The starting design is a helical minibinder of 64 residues, set against a cupin domain protein from Hungatella.

Target sequence: MIGMMLGQIERGQSSPTINTLWKIATGLKIPLSLLLEEQSSEYTIAAAEEQNVILEDNGRMKAYPIFAYDPIRSVESFYITFEPDCKHTSDKHNDGVEEQVFVLHGSLQLVLNGKTIIVTENQAIRFHADIPHEYNNPFADSCTVYDMIFYSKNEK

Starting binder sequence: MEEVLRRVGRALSKASEEQLEAVAEALAEEFGEEGERMLREVRRAGNLHRKARVISEFVYRALN

Predicted structure:
Amino acid sequence: MIGMMLGQIERGQSSPTINTLWKIATGLKIPLSLLLEEQSSEYTIAAAEEQNVILEDNGRMKAYPIFAYDPIRSVESFYITFEPDCKHTSDKHNDGVEEQVFVLHGSLQLVLNGKTIIVTENQAIRFHADIPHEYNNPFADSCTVYDMIFYSKNEK
Amino acid sequence: MEEVLRRVGRALSKASEEQLEAVAEALAEEFGEEGERMLREVRRAGNLHRKARVISEFVYRALN
């Protein structure tokens, strides 16, 4: 397996794509076949997993990646919990980034360019995330949301 | 190619900081100024998620 791949590279028979994927696999310490193997899948199930959690505001905000950044569709998503008194200032995203946040439980206080907006359970907000914003939970109950982040089109 | 790029994204999302920086460094050696710019962005990123996204976006552009 490795010898066959190296032979193809040495003979100039591999594409630049294969070389790039090889470097990625090597750096991640995974087999190249994991990236190249085509597996039929009409769907993917994902879950919020503690080992993948991103902690902010001393653990009061827990962001669980659900679907990792997809450069084809330019989207990623998170399941996020905000404990009471959580305050989180988000970094400005690149131009053209939009977020869609659906509140599953509790209420979310979004501060968007200094303007305070309250989004309650079963409501969603779509906003331009390329301007300054904060996610806060100043309420007594925890808040849980599903957050989808849509990036600009990847056109050359 | 789309599924390969998605598999790359999933693998990057599970990687440690050390692994993400190793990938970025290896790509920087191959892609000149564009790669070095990506590497600086990876190093500046404040969390693993942003590092992974920067690399994934770079790989998409480099392979298309």

Binder helices 1 and 2 cover a hydrophobic patch on the target's helices, formed by Leu21, Ile24, Leu28 and Leu35. Helix 4 runs from that patch past the target's Tyr69 to Ile72 loop and reaches the strands bearing Glu76, Phe78 and Tyr151. Nothing here was made or tested; all structures and binding effects are computed. Each variant is built on and compared with the best design so far, the reference.

The first change is Val4Ile + His49Asn, and the predicted hold on the target is tighter. In helix 1, Ile4 brings an extra methyl group to the contact with target Leu21. In helix 4, Asn49 no longer packs against target Glu76 but keeps the hydrogen bond to it, and still touches target Ile54 and Phe78. Either substitution could be responsible, and both enter the reference.

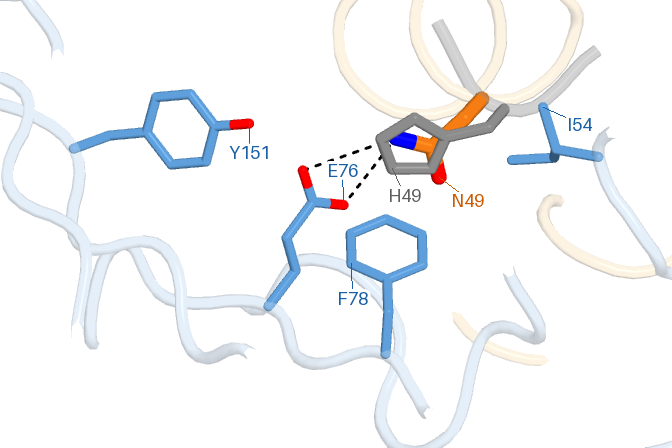
His49Asn beside target Ile54, Glu76, Phe78 and Tyr151, with the old side chain gray, the new one orange and target residues blue. Dashes in these pictures mark polar contacts in a single prediction; only those that persist from model to model count as bonds in the text.

Glu2Trp + Arg6His + Gly9Val + Leu27Asp seems to diminish predicted affinity greatly. Trp2 stays on target Ile72 and Val9 reaches target Pro71, but His6 loses the salt bridge to target Asp70. Asp27 only grazes target Lys23 and Ile24, where leucine was well seated. A broken ion pair and a carboxylate beside the hydrophobic patch are both plausible costs.

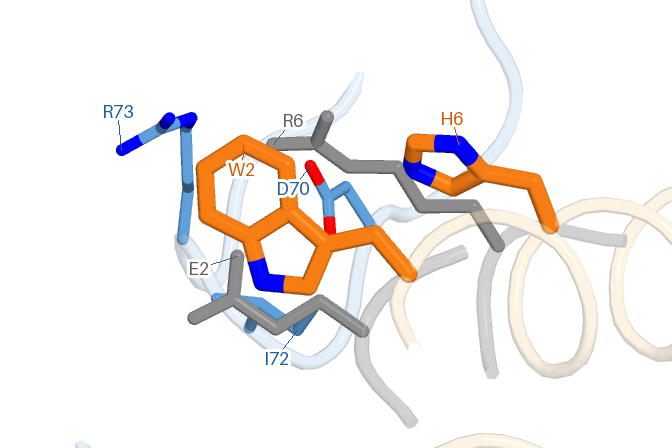
Arg6His and Glu2Trp with target Asp70, Ile72 and Arg73.

Lys14His, at a quick look, appears neutral for predicted binding. The lysine in helix 1 only brushes target Glu49 and Asn52, and the histidine makes a hydrogen bond to Asn52. Such a peripheral bond probably gains little over one to water. The reference keeps Lys14.

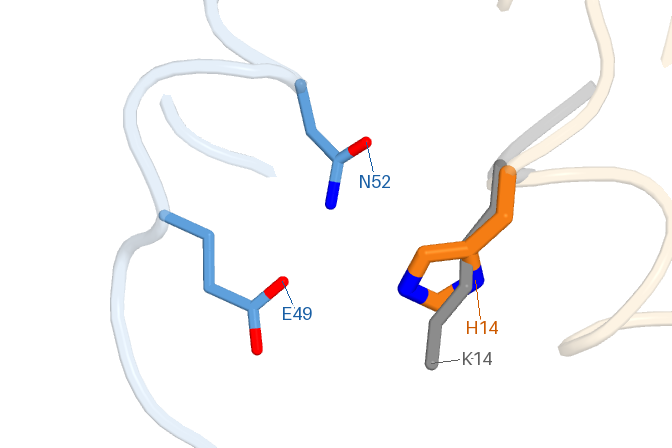
Lys14His with target Glu49 and Asn52.

Against the reference, Arg6Lys + Asn49His + Arg53Lys + Leu63Pro computes as far worse. His49 has the same partners as the asparagine. The lysines keep their charge, yet Lys6 loses the salt bridge to target Asp70, and Lys53 loses both the salt bridge to target Glu76 and the hydrogen bond to target Tyr151. Pro63 gives up leucine's contact with target Thr17 and Thr20 and may fray the end of helix 4. The damage could well be cumulative.

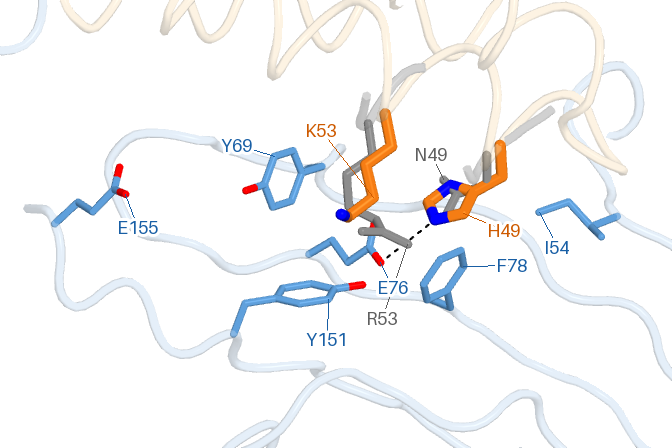
Asn49His and Arg53Lys among target Ile54, Tyr69, Glu76, Phe78 and Tyr151.

With Glu57Gln, the modelled hold is much tighter. The glutamate in helix 4 hydrogen-bonds to target Tyr69, whereas the glutamine packs against that residue. Binder Arg6 also gains contact with target Ile72, and binder Phe31 with target Thr20. Since the side chains are nearly the same size, I would infer that a neutral amide is easier to bury here than a carboxylate. This variant becomes the reference.

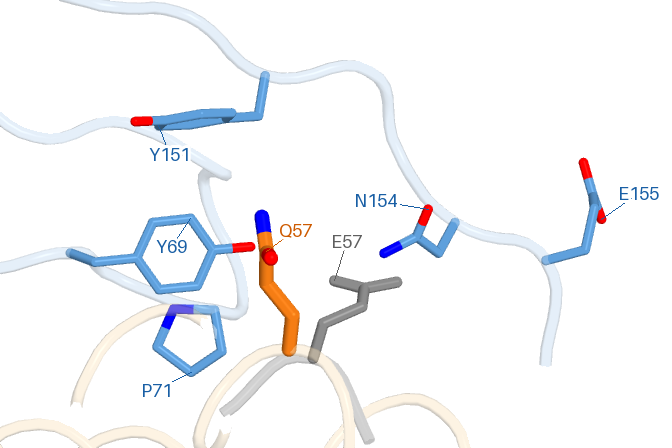
Glu57Gln with target Tyr69, Pro71, Tyr151, Asn154 and Glu155.

Leu5Asn + Asn64Leu is expected to weaken binding sharply. Leu5 rests on target Ile72, which the shorter, polar asparagine hardly reaches. At the binder's C-terminus, Asn64 only skims target Lys156 and Leu64 finds no lasting partner. The lost hydrophobic contact at position 5 is the likelier cause.

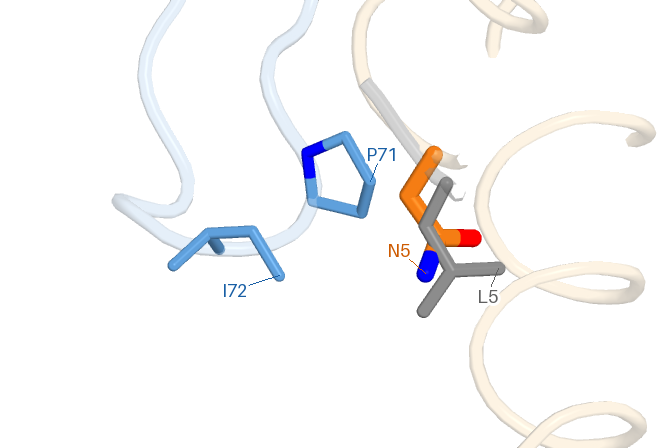
Leu5Asn with target Pro71 and Ile72.

Glu2Asp + Arg7Tyr + Asn49Asp + Arg50Gln seems to hurt predicted binding. Asp2 remains on target Ile72. Tyr7 lies against target Leu35 and Gln39, replacing arginine's hydrogen bonds to the target backbone from Leu35 to Glu37. Asp49 puts a negative charge beside target Glu76, where asparagine made a hydrogen bond, and Gln50 drops the salt bridge to target Asp91. Making helix 4 less positive opposite these acids looks like a poor match.

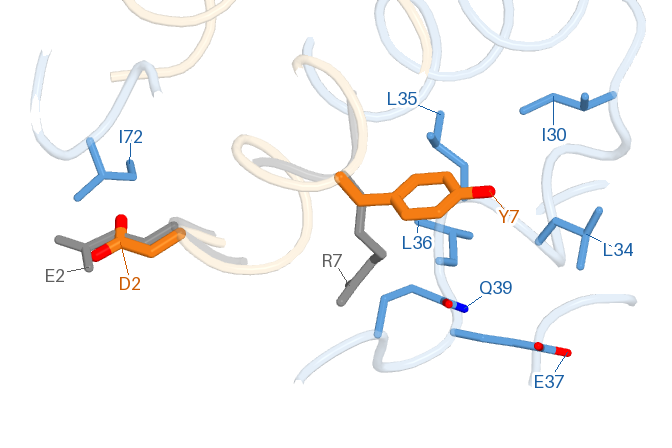
Arg7Tyr and Glu2Asp with target Leu35, Leu36, Glu37, Gln39 and Ile72.

Glu2Ile + Val59Pro comes out far below the reference in the predictions. Ile2 keeps the contact with target Ile72, but Pro59 loses valine's contact with target Ile24. Its binder neighbor Tyr60 leaves target Pro71 and Ile72 for Pro16 and Thr20. Proline cannot donate a backbone hydrogen bond, so this shift suggests a distorted helix 4.

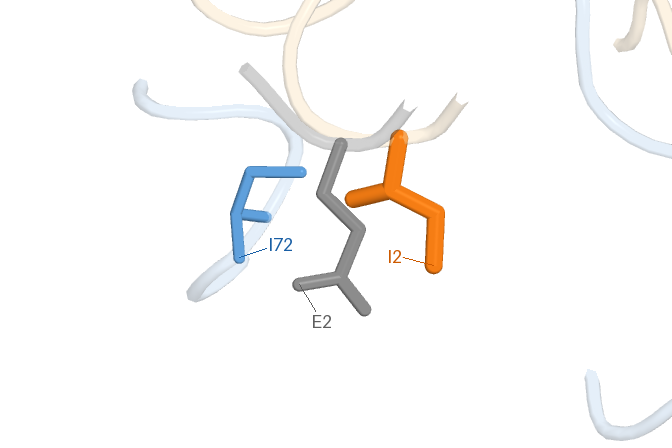
Glu2Ile with target Ile72.

For Glu2Phe + Arg53Lys, the computed grip is much looser. Phe2 sits on target Ile72 as the glutamate does. This time Lys53 keeps the salt bridge to target Glu76 and the hydrogen bond to target Tyr151, though it stops packing against Tyr151. Arginine's flat guanidinium may suit that aromatic site better, but the contacts do not fully explain so large a loss, and Phe2 may contribute.

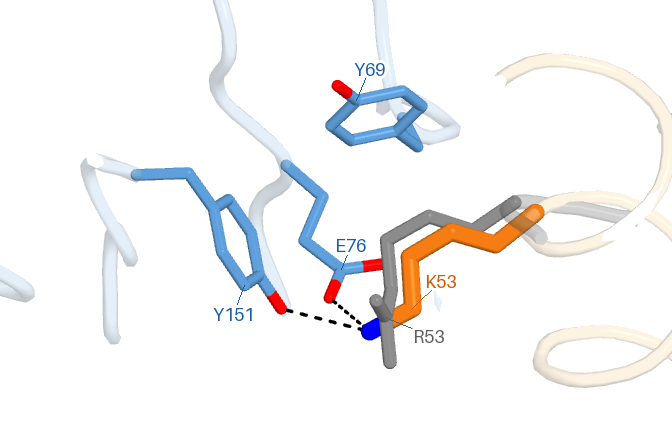
Arg53Lys with target Tyr69, Glu76 and Tyr151.

Arg7Ala + Gly9Ala + Ala11Phe + Ala26Leu is predicted to enhance affinity. Ala11 scarcely reaches the target, while Phe11 lies against target Ile30, Leu34, Leu35 and Glu38. Ala7 trades arginine's backbone hydrogen bonds for contact with target Glu38, which also gains a salt bridge from binder Arg10. Ala9 meets target Pro71, and Leu26 in helix 2 covers target Lys23 and Thr26. Broader nonpolar burial probably explains the gain, though no substitution can be credited alone. All four are carried forward.

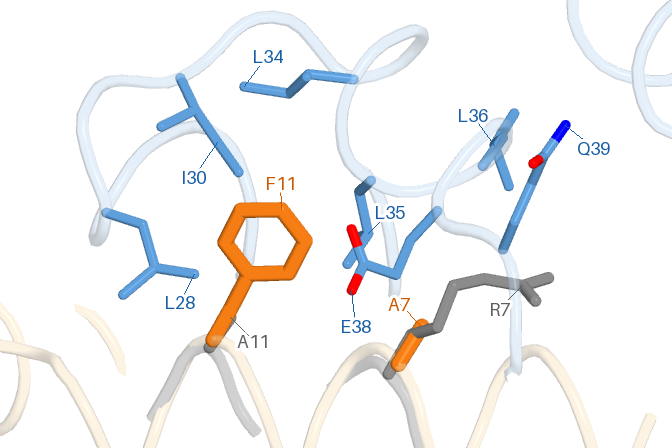
Arg7Ala and Ala11Phe with target Ile30, Leu34, Leu35, Leu36 and Glu38.

Glu29Pro + Glu30Asn looks binding-neutral in the model. In helix 2, Glu29 only brushes target Lys23 and Pro29 has no persistent contact. Asn30 hydrogen-bonds to Lys23 where the glutamate packed against it. This edge of the interface seems forgiving, even of proline, and the reference stands.

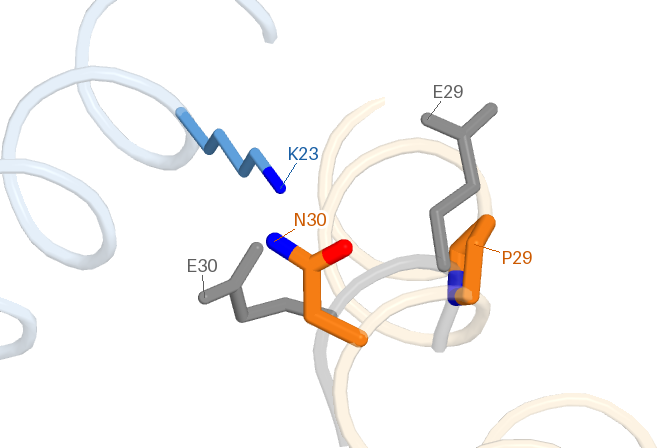
Glu30Asn and Glu29Pro with target Lys23.

Glu3Asp + Leu12Val is computed to be about equivalent to the reference. The shorter Asp3 loses a hydrogen bond to target Ser40, while Val12 settles against target Leu28, which Leu12 now just grazes. The two effects may cancel, or both may be small. Neither substitution is kept.

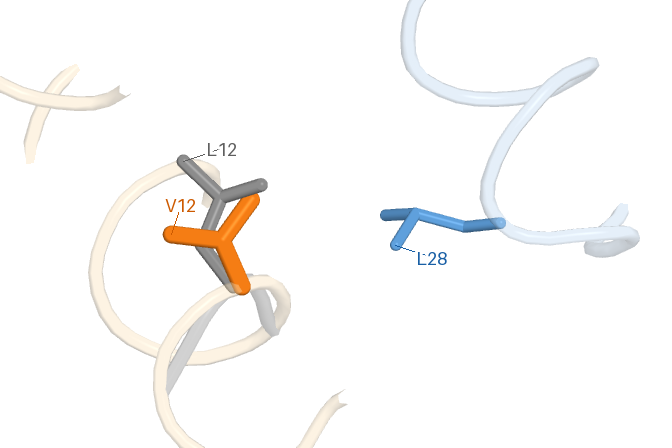
Leu12Val with target Leu28.

Gln19Tyr + Ser56Ile loosens the predicted hold considerably. Tyr19 in helix 2 lies on target Leu28 and Lys29 but gives up glutamine's hydrogen bond to the Leu28 backbone. Ile56 in helix 4 adds target Pro71 to the serine's contact with Tyr69. More contact evidently need not mean a better fit: the lost bond may matter, or the branched isoleucine may crowd the loop.

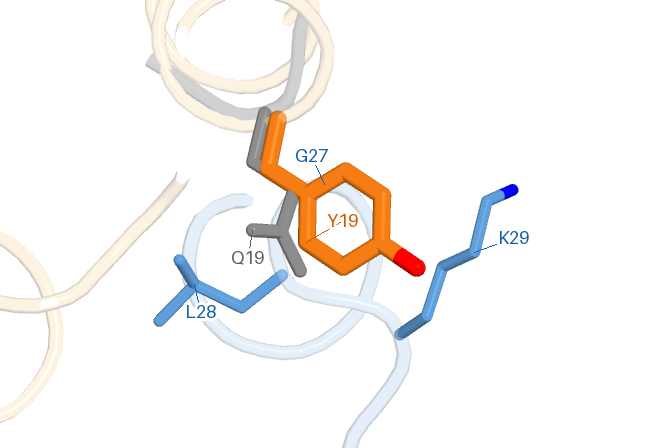
Gln19Tyr with target Gly27, Leu28 and Lys29.

Ser13Pro + Glu18Ala + Glu34Ala + Arg53Ile appears to cut modelled affinity severely. The binder can no longer be placed reliably, so the new contacts are unknown. In the reference, neither glutamate has a stable target partner and Ser13 only skims target Ala68. Suspicion falls on isoleucine, which cannot make Arg53's polar bonds to target Glu76 and Tyr151, and on the proline in helix 1.

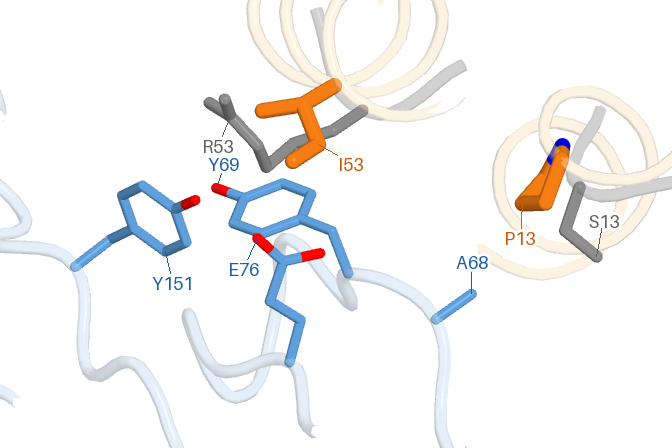
Arg53Ile and Ser13Pro with target Ala68, Tyr69, Glu76 and Tyr151.

Arg6His + Val59Trp seems to hurt predicted binding badly. His6 hydrogen-bonds to target Asp70 and Arg73 but lacks arginine's salt bridge. Trp59 lies on target Thr17 and Leu21 instead of Ile24, and binder Ala7, Ala9 and Arg10 lose packing contacts along helix 1. The indole may be too large for the valine's place and push the binder off its seat.

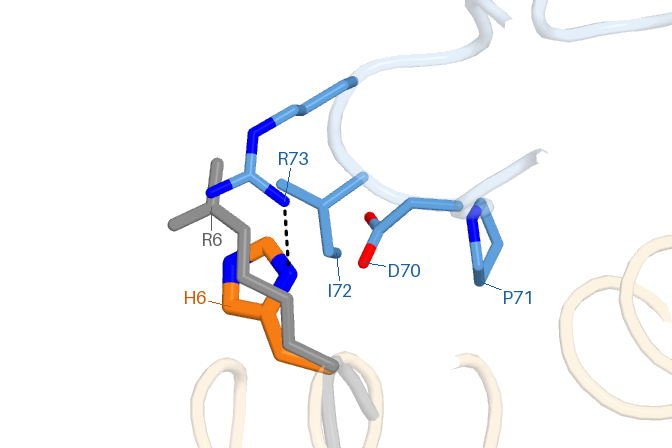
Arg6His with target Asp70, Pro71, Ile72 and Arg73.

Relative to the reference, Glu2Val + Val23Ser is predicted to be much worse, and the model settles on no dependable binding arrangement. In the reference, Glu2 touches target Ile72, and Val23 anchors helix 2 on target Ile24, Gly27 and Leu28. A small polar serine would cover that patch poorly, although Val2 cannot be cleared.

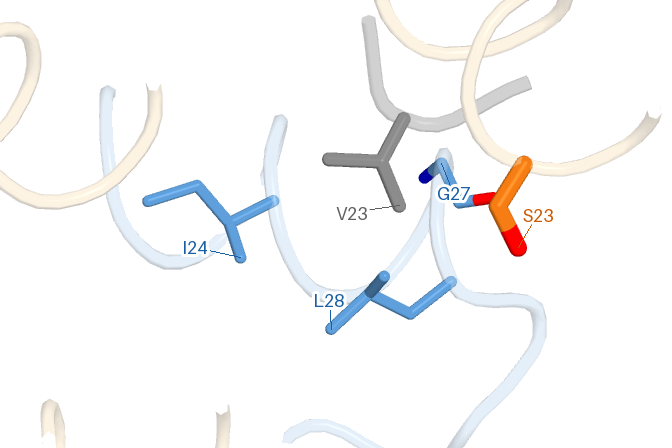
Val23Ser with target Ile24, Gly27 and Leu28.

With Arg10Tyr + Phe11Glu + Glu29Val + Arg53Glu, the expected hold is far looser. Tyr10 loses the salt bridge to target Glu38, and Val29 makes no lasting contact. Glu11 places a charge against target Ile30, Leu34 and Leu35. Glu53 keeps its contacts with target Tyr69 and Tyr151 but faces Glu76 with a like charge, and binder Arg50 loses its salt bridge to target Asp91. The chemistry appears mismatched at both the hydrophobic and the acidic sites.

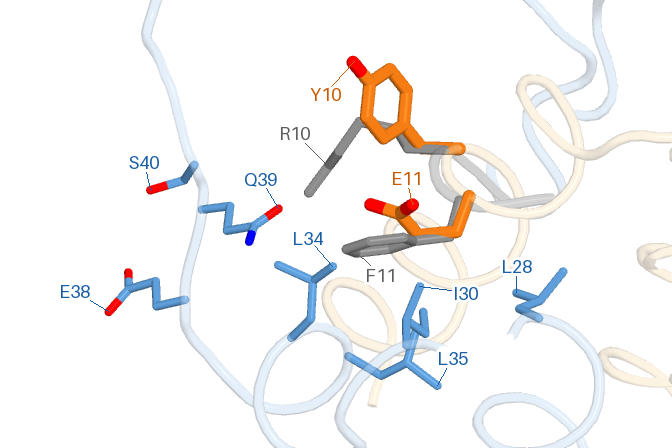
Phe11Glu and Arg10Tyr with target Ile30, Leu34, Leu35, Glu38 and Gln39.

The best design overall carries Val4Ile + Arg7Ala + Gly9Ala + Ala11Phe + Ala26Leu + His49Asn + Glu57Gln. It is predicted to bind far better than the starting design, with a confidently modelled interface.

Final binder sequence: MEEILRAVARFLSKASEEQLEAVAELLAEEFGEEGERMLREVRRAGNLNRKARVISQFVYRALN

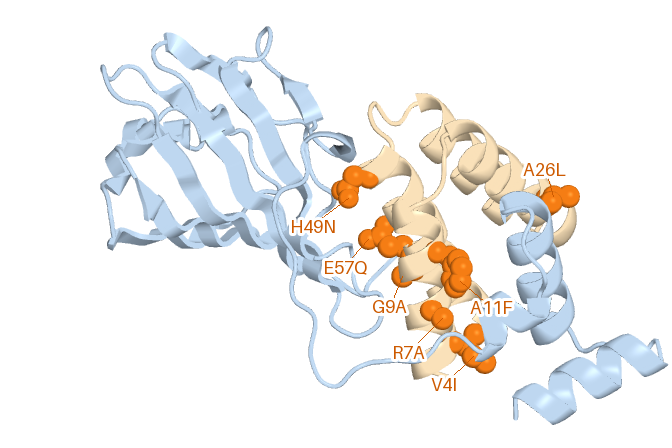
The final complex, with the target pale blue, the binder pale orange and side chains that differ from the start as orange spheres.

The predictions favor a binder that covers the target's helical patch with well-fitted nonpolar side chains: isoleucine at binder position 4, phenylalanine at 11, valine at 8, 23 and 59, and leucine at 26, 27 and 63. Against the target's Tyr69 to Ile72 loop, they favor leucine at 5, small residues at 9 and 56, tyrosine at 60 and neutral glutamine at 57. That glutamine is the only gain traced to a single substitution.

Around this core, the target's acids appear to want arginine, with binder positions 6, 10, 50 and 53 paired to target Asp70, Glu38, Asp91 and Glu76 respectively. Amides at binder positions 19 and 49 supply hydrogen bonds to the target's Leu28 backbone and Glu76. Binder positions 3, 12, 14, 29 and 30 seem to tolerate the changes tried.

The predictions argue against polar or charged groups on the hydrophobic contacts, acids facing target Glu76, proline in helix 4, and extra bulk at binder positions 56 and 59. Every variant replacing binder Glu2, Arg6 or Arg53 also fares worse. These warnings all come from combined substitutions, so they are firmer as patterns than as verdicts on any one residue.